# A minibinder for a bacterial CinA C-terminal domain-containing protein

Target sequence: MDIRIAAKGTDAADADRMIEPVEAEIRQRLGDIVFGVDEDTLEGQITARLRAGGARVAVAELGSAGAVAERLATGAAEGFAGGVILARPDEARRLAGDADVTGSAGERAERLAEAVRKWSGVEIGLATVFEDVPGTTPPVTVVGIAVALDGRRAGREHRLGGDRPSLRIRTATLALDLLRRSLS

Starting binder, 72 residues: MEIIENTEPIEKYPGFKKAFALKPPNISEDEYEKIVKEVLEVFEKYKGNILIEIKSDLPGYPNIVIRKTLKD

Modelled complex:
Amino acid sequence: MDIRIAAKGTDAADADRMIEPVEAEIRQRLGDIVFGVDEDTLEGQITARLRAGGARVAVAELGSAGAVAERLATGAAEGFAGGVILARPDEARRLAGDADVTGSAGERAERLAEAVRKWSGVEIGLATVFEDVPGTTPPVTVVGIAVALDGRRAGREHRLGGDRPSLRIRTATLALDLLRRSLS
Amino acid sequence: MEIIENTEPIEKYPGFKKAFALKPPNISEDEYEKIVKEVLEVFEKYKGNILIEIKSDLPGYPNIVIRKTLKD
């Protein structure tokens, strides 16, 4: 989603002067929802916040197939410590232990985020968990997303439709946004 | 306040500036509507030749163009 502002002034400087108070008010009302302007990216904001905290992030992906890691490696490489791509829920036990195959997608993502944080020896863990909902038409997936920091956790669940490639792209955006919000 | 579909591209106006892209962290109708409501309230405060575009790529949530009269 983009919020675009234009003004018709006598010249570009006059138009910018007309835009400035509108932009400022939108930023004030929306707060942390606005992550940047123009060419800014989620990855750029994450990079700045990781650098400010002297921190790095590791990822565990169960279902998103490296989509989160790819974006971090491409756009936030300085703060990206690597991670684990898990093909099936049962494989999560190798990282997080037997208890992590149970619970909601959000709860499992919280455990995986903590597990990958510890596994990697970094300050921050980020995890995604896909859980297909049987019998839905059209198909629905529950996506759990979580961030683990120094004794704190943040988690979310999303019910998403669509094909797997689209789902992975959207999940990567949601994961990066949760990470960004968690680093404020 | 007037919502207009067949407007000129926003990029044609002097001083065009994009204030920023929210990537949807949640796909809920309430969150989209809240954002639209907040932006509309801001727009109603201002006089002059201002156009705001909310561009969405979410199914069922169309792009919205909000403008006061833009004059030459």

The binder's second and third strands lie along the target's N-terminal strand, Met1 to Ala7. Its helix meets the target helix bearing Val22, Glu25 and Arg29, and its second strand also reaches target Phe35 and Val37.

All structures and binding outcomes here are computed predictions, with no experiments behind them. Each variant is built on the template, meaning the best design so far, and every change is to the binder.

## The helix and neighbouring strands

Q: Binder Lys45 forms a salt bridge with target Glu25 near target Arg29, while binder Ile54 grazes target Met1 and Asp2. Is Lys45Gln + Ile54Tyr a gain-of-affinity pair?

A: No, predicted affinity falls sharply, and the template stays. The variant has no reliable modelled placement, so contacts cannot explain the loss.

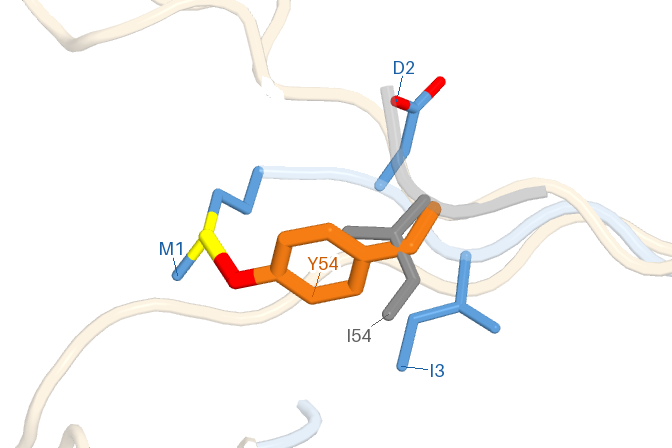
Ile54Tyr beside target Met1, Asp2 and Ile3, with the old side chain gray, the new one orange and target residues blue. The close-ups each come from a single predicted structure, whose polar contacts are dashed; some don't hold up in repeat predictions, and the text doesn't count them.

Q: Binder Leu22 brushes target Met1, and Ile35 in the binder helix rests on target Met1 and Leu30. Would Leu22Val + Ile35Arg hurt the binder's grip?

A: Yes, predicted binding is far weaker, and the pair is dropped. No dependable complex emerges. Placing a charge against a hydrophobic patch may be costly, but neither change is tested alone.

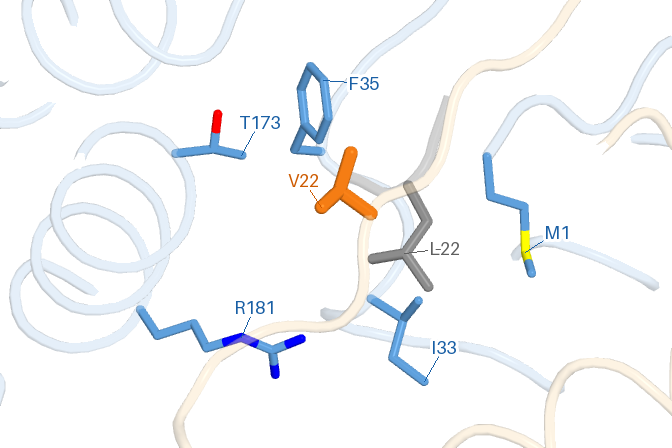
Leu22Val, overlaid on the template's pose, near target Met1, Ile33 and Phe35.

Q: Binder Lys17 lightly touches target Ile19, and binder Ile35 meets target Met1 and Leu30. Relative to the template, is Lys17Tyr + Ile35Arg tighter or looser?

A: Looser, by prediction, so the template stays. Tyr17 hydrogen-bonds to target Arg4 and lies against target Ala6 and Lys8. Arg35 contacts target Met1, Leu30 and Ile33 but approaches target Arg181, where repulsion may outweigh the gains.

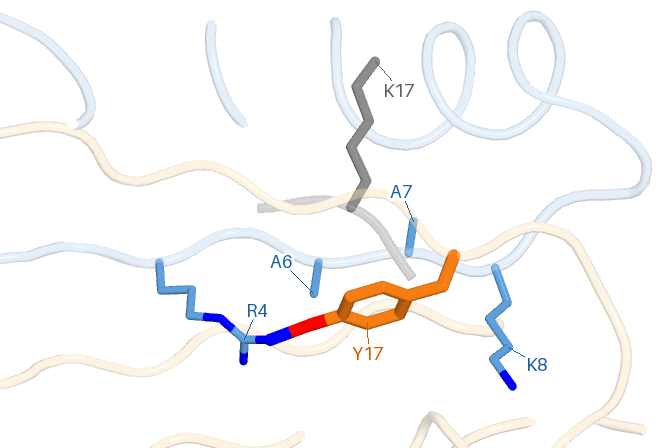
Lys17Tyr with target Arg4, Ala6, Ala7 and Lys8.

## The loops and strand edges

Q: In the binder's loops, Asn26 skims target Leu174 and Asp72 skims target Lys8. Would you expect Asn26Asp + Asp72Trp to help engagement?

A: No, predicted engagement is about the same, and neither is kept. Asp26 now meets target Met1, and Trp72 leans on target Lys8. These peripheral contacts apparently add little.

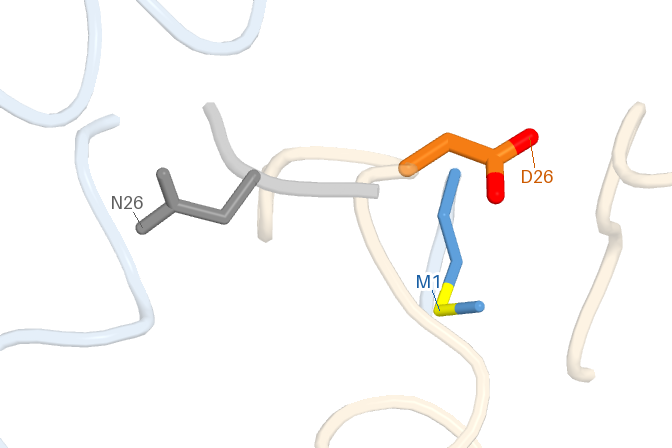
Asn26Asp beside target Met1.

Q: Binder Asn49 rests against target Lys8 and shares a backbone hydrogen bond with it; binder Ile54 grazes target Met1 and Asp2. What is the verdict on Asn49Asp + Ile54Tyr: tighter, looser or the same?

A: Looser in the model, so both are discarded. Tyr54 settles against target Met1 and Ile3, but Asp49 loses the backbone bond and binder Tyr32 leaves target Met1. The strand pairing may be fraying at its end.

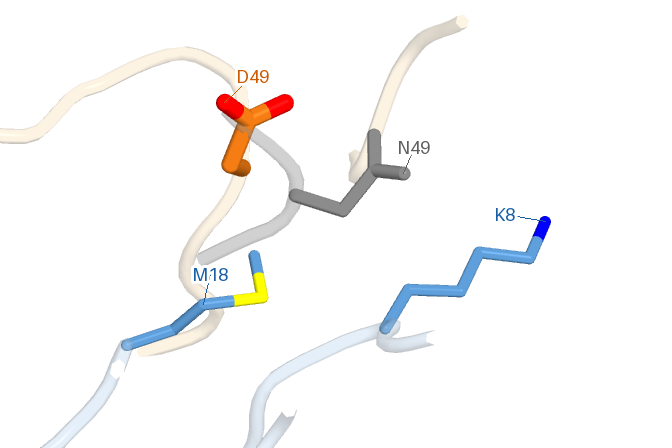
Asn49Asp with target Lys8 and Met18.

## The hydrophobic surface along the target's first strand

Q: Binder Leu22 brushes target Met1, while binder Ile35 sits against target Met1 and Leu30. Is Leu22Ile + Ile35Val a gain-of-affinity pair?

A: No, predicted affinity is essentially unchanged, and the template stays. Ile22 contacts target Ile3 and Val34, Val35 contacts target Met1, Ile3 and Leu30, and binder Glu31 forms a salt bridge with target Arg181. Swapping one aliphatic residue for another seems tolerated in this pair.

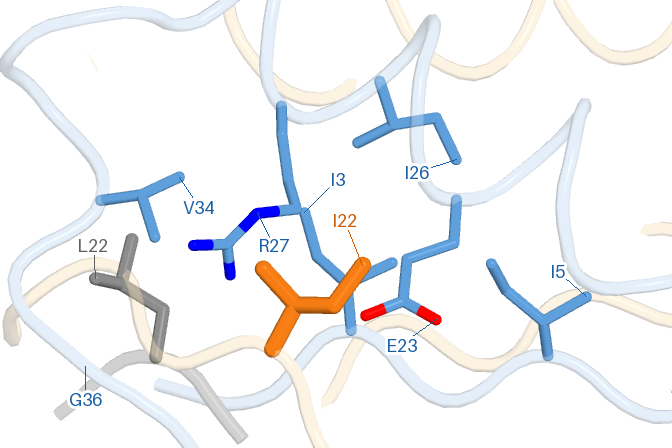
Leu22Ile among target Ile3, Ile5, Ile26 and Val34.

Q: Binder Pro24, in the second strand, hardly reaches target Met1, and binder Tyr61 has no lasting target contact. Would Pro24Val + Tyr61Lys hurt the binder's grip?

A: No, predicted binding improves, and this variant becomes the template. Val24 makes a backbone hydrogen bond with target Met1 and nestles against target Ile33 and Val34. Valine offers the backbone NH that proline lacks and suits a strand. That is the likelier explanation, since Lys61 finds no steady partner, though the changes are not separated.

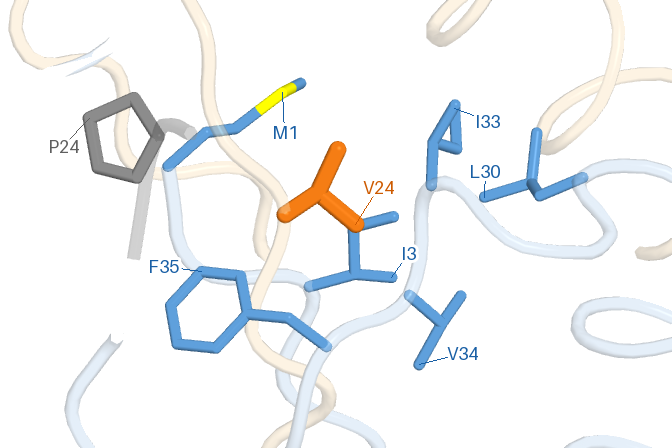
Pro24Val with target Met1, Ile33 and Val34.

Q: Binder Ile35 covers target Met1 and Leu30, and binder Leu51 pairs through its backbone with target Ala6. Relative to the template, is Ile35Trp + Leu51Val tighter or looser?

A: Much looser, as computed, and it is set aside. Val51 keeps the backbone bond, while Trp35 touches target Met1 and Ile33 but leaves Leu30. The indole ring may be too bulky for this patch.

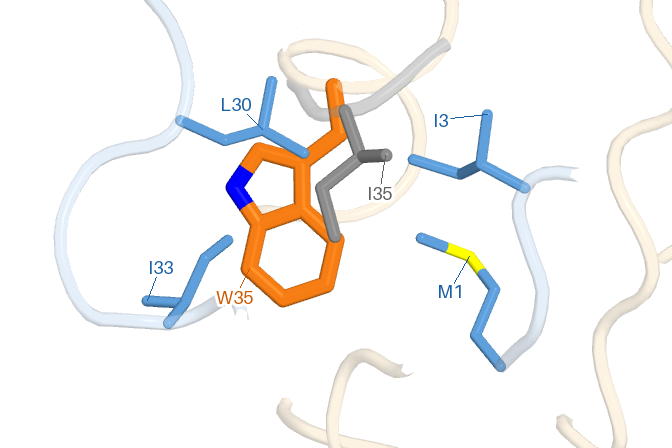
Ile35Trp among target Met1, Ile3, Leu30 and Ile33.

Q: Binder Phe20 shares a backbone bond with target Ile5 and touches target Ile19, Val37 and Asp38; binder Asp30 has no steady partner on the target. Would you expect Phe20Ile + Asp30Glu to help engagement?

A: Yes, it is predicted to help, and both changes join the template. Ile20 keeps the backbone bond and fits against target Ile5 and Val37, while Glu30 remains unengaged. A compact, beta-branched residue may suit the paired strands better, although a contribution from Glu30 cannot be excluded.

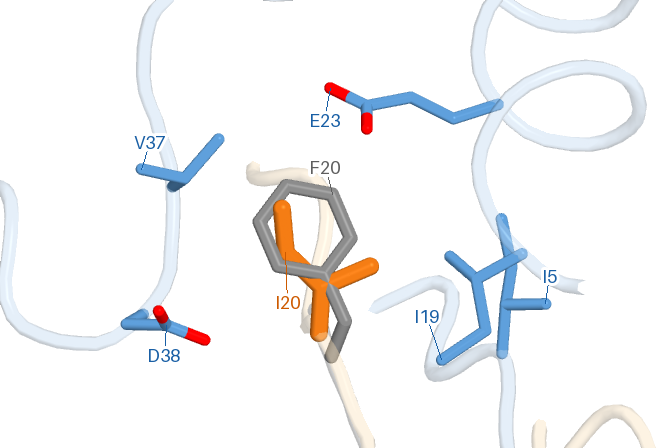
Phe20Ile with target Ile5, Ile19, Val37 and Asp38.

## The paired strands

Q: Binder Glu53 forms both a backbone bond and a salt bridge with target Arg4, and binder Leu58 grazes target Arg170. Does Glu53Asp + Leu58Lys give tighter, looser or the same binding?

A: Far looser, by prediction, so the template stays. Asp53 retains the backbone bond but loses the salt bridge, probably through its shorter reach. Lys58 also brings positive charge near target Arg170, so either change could be responsible.

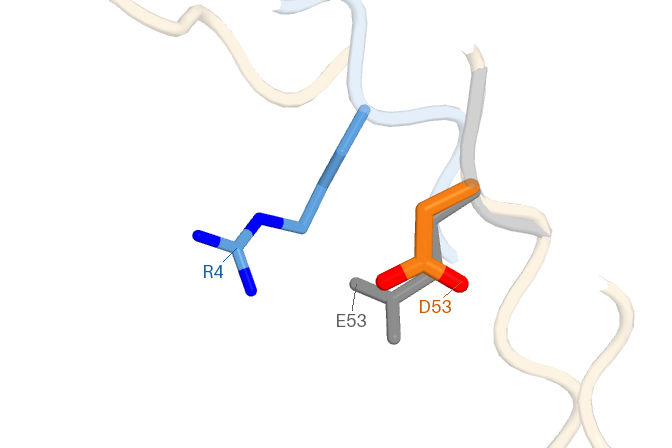
Glu53Asp beside target Arg4.

Q: Binder Phe16 lies over target Ala6, Ala7 and Lys8; binder Ala21 touches target Arg4 and hydrogen-bonds through its backbone to target Asp38. Is Phe16Val + Ala21Thr a gain-of-affinity pair?

A: No, modelled affinity holds about level, and neither is adopted. Val16 retains only target Ala6, while Thr21 meets target Asp2 and keeps its bonds to Asp38. Preserved backbone bonding may explain the tolerance.

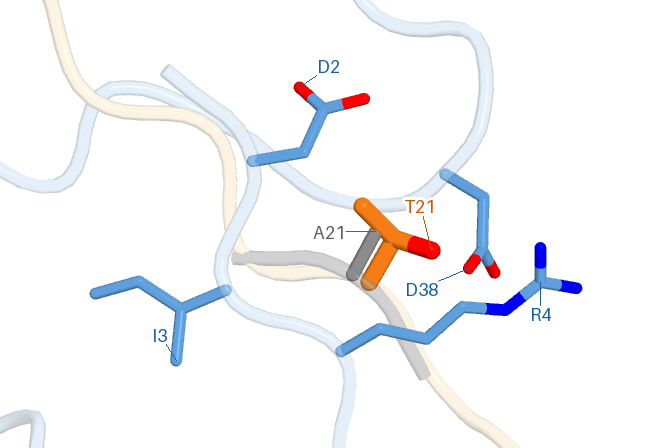
Ala21Thr with target Asp2, Arg4 and Asp38.

Q: Binder Lys17 pairs with the backbone of target Ala7 and touches target Lys8 and Asp11. Binder Val24 pairs with target Met1 and touches target Ile33 and Val34. Would Lys17Arg + Val24Trp hurt the grip?

A: Yes, predicted binding weakens greatly, and the pair is dropped. Arg17 has no stable target contact, and Trp24 keeps only target Ile33. Both positions lose their backbone bonds, perhaps because the large ring disturbs the strand's alignment.

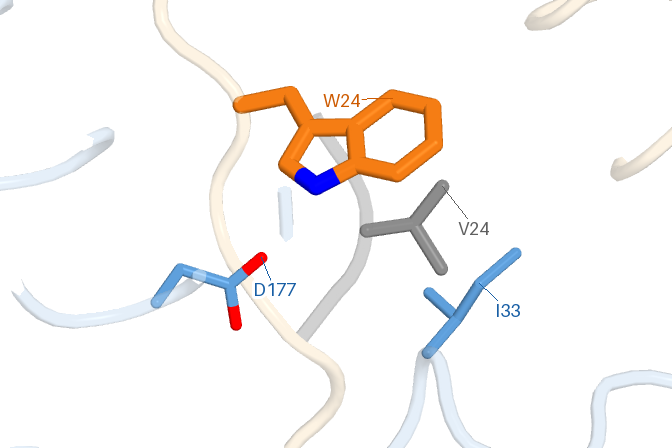
Val24Trp near target Ile33 and Asp177.

## Around target Val22 and Phe35

Q: Binder Tyr46 rests on target Pro21 and Val22 and hydrogen-bonds to target Glu25. Binder Ile52 skims target Ile3, Arg4, Val22 and Ile26. Is Tyr46Thr + Ile52Tyr tighter or looser than the template?

A: Looser in the model, so it is not kept. Tyr52 contacts target Ile5 and Val22, but Thr46 scarcely reaches Val22, and binder Lys45 loses its salt bridge to target Glu25. The new ring apparently cannot offset the losses along the helix.

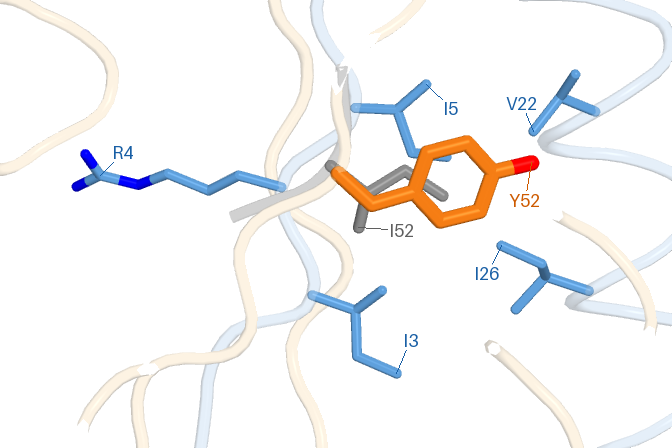
Ile52Tyr among target Ile3, Ile5, Val22 and Ile26.

Q: Binder Pro25 touches target Ile33, Phe35 and Asp177, and binder Ile50 touches target Val22. Would you expect Pro25Ile + Ile50Phe to help engagement?

A: No, it is predicted to hinder it, and the template stays. Ile25 adds a backbone bond to target Ile33 and contact with target Leu42, while Phe50 extends to target Ala7 and Met18. These richer contacts do not explain the decline.

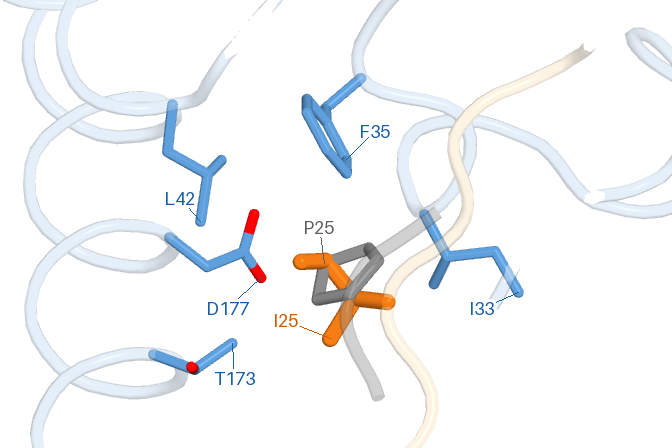
Pro25Ile with target Ile33, Phe35, Leu42 and Asp177.

Q: Binder Ile50 sits on target Val22, and binder Glu53 pairs its charge and backbone with target Arg4. What is the verdict on Ile50Lys + Glu53Leu: tighter, looser or the same?

A: Much looser, as predicted by the model, and both are discarded. Lys50 lies against hydrophobic target Met18 and Val22, a doubtful setting for a charge. Leu53, like Asp53, keeps the backbone bond without the salt bridge, suggesting that the bridge matters.

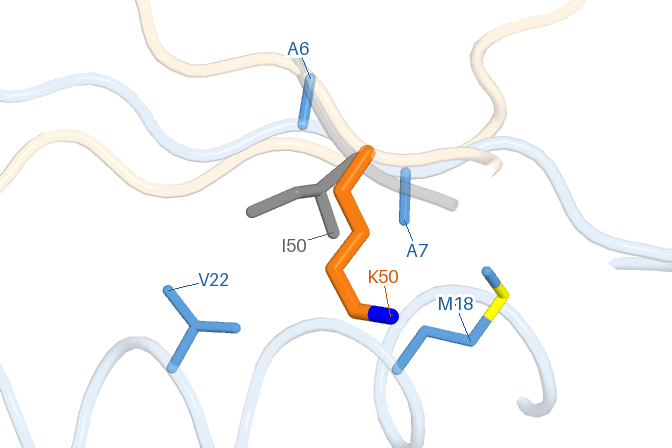
Ile50Lys near target Ala7, Met18 and Val22.

Q: Binder Lys23 forms a salt bridge with target Asp2 and hydrogen-bonds to the backbone of target Phe35, Gly36 and Asp38. Binder Val24 meets target Met1, Ile33 and Val34. Is Lys23Ile + Val24Ile a gain-of-affinity pair?

A: No, predicted affinity drops steeply, and the template stays. Ile24 adds contact with target Ile3. Ile23 keeps its backbone pairing but loses the salt bridge and the bond to target Asp38. A nonpolar side chain probably suits this acidic patch poorly, though crowding at position 24 is also possible.

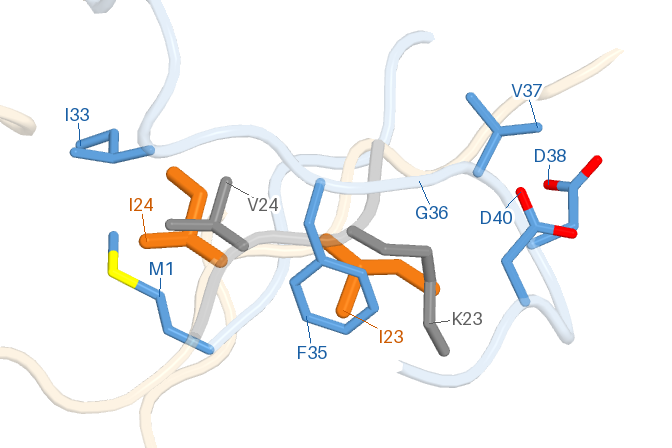
Lys23Ile + Val24Ile with target Met1, Ile33, Phe35, Asp38 and Asp40.

## The whole interface

The best design carries Phe20Ile + Pro24Val + Asp30Glu + Tyr61Lys and is predicted to bind far better than the starting binder.

Final sequence: MEIIENTEPIEKYPGFKKAIALKVPNISEEEYEKIVKEVLEVFEKYKGNILIEIKSDLPGKPNIVIRKTLKD

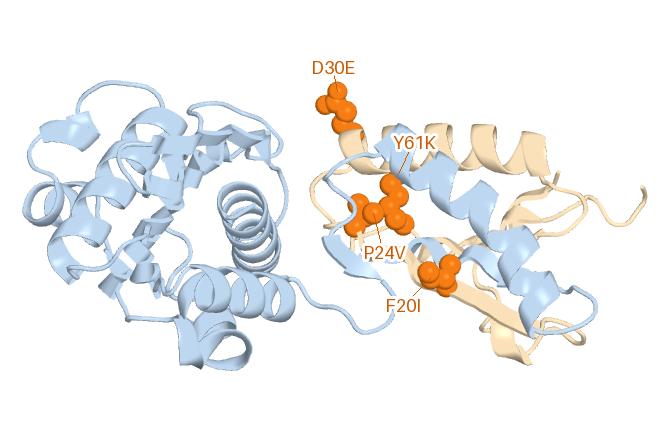
The final complex, with the target pale blue, the binder pale orange and side chains that differ from the start as orange spheres.

The predictions favor a binder whose strands pair with both edges of the target's N-terminal strand, with compact, beta-branched side chains such as Ile20 and Val24. They also favor isoleucine or valine at binder position 35, against target Met1 and Leu30, and tyrosine at 46, over target Pro21 and Val22. The preferred designs keep complementary charges: binder Lys23 with target Asp2, binder Lys45 with target Glu25, and binder Glu53 with target Arg4.

The predictions disfavor losing those salt bridges, as well as variants with tryptophan at binder position 24 or 35, arginine at 35, phenylalanine or lysine at 50, tyrosine at 54, or lysine at 58. Because every change is tested with a partner, these single-position preferences remain inferences.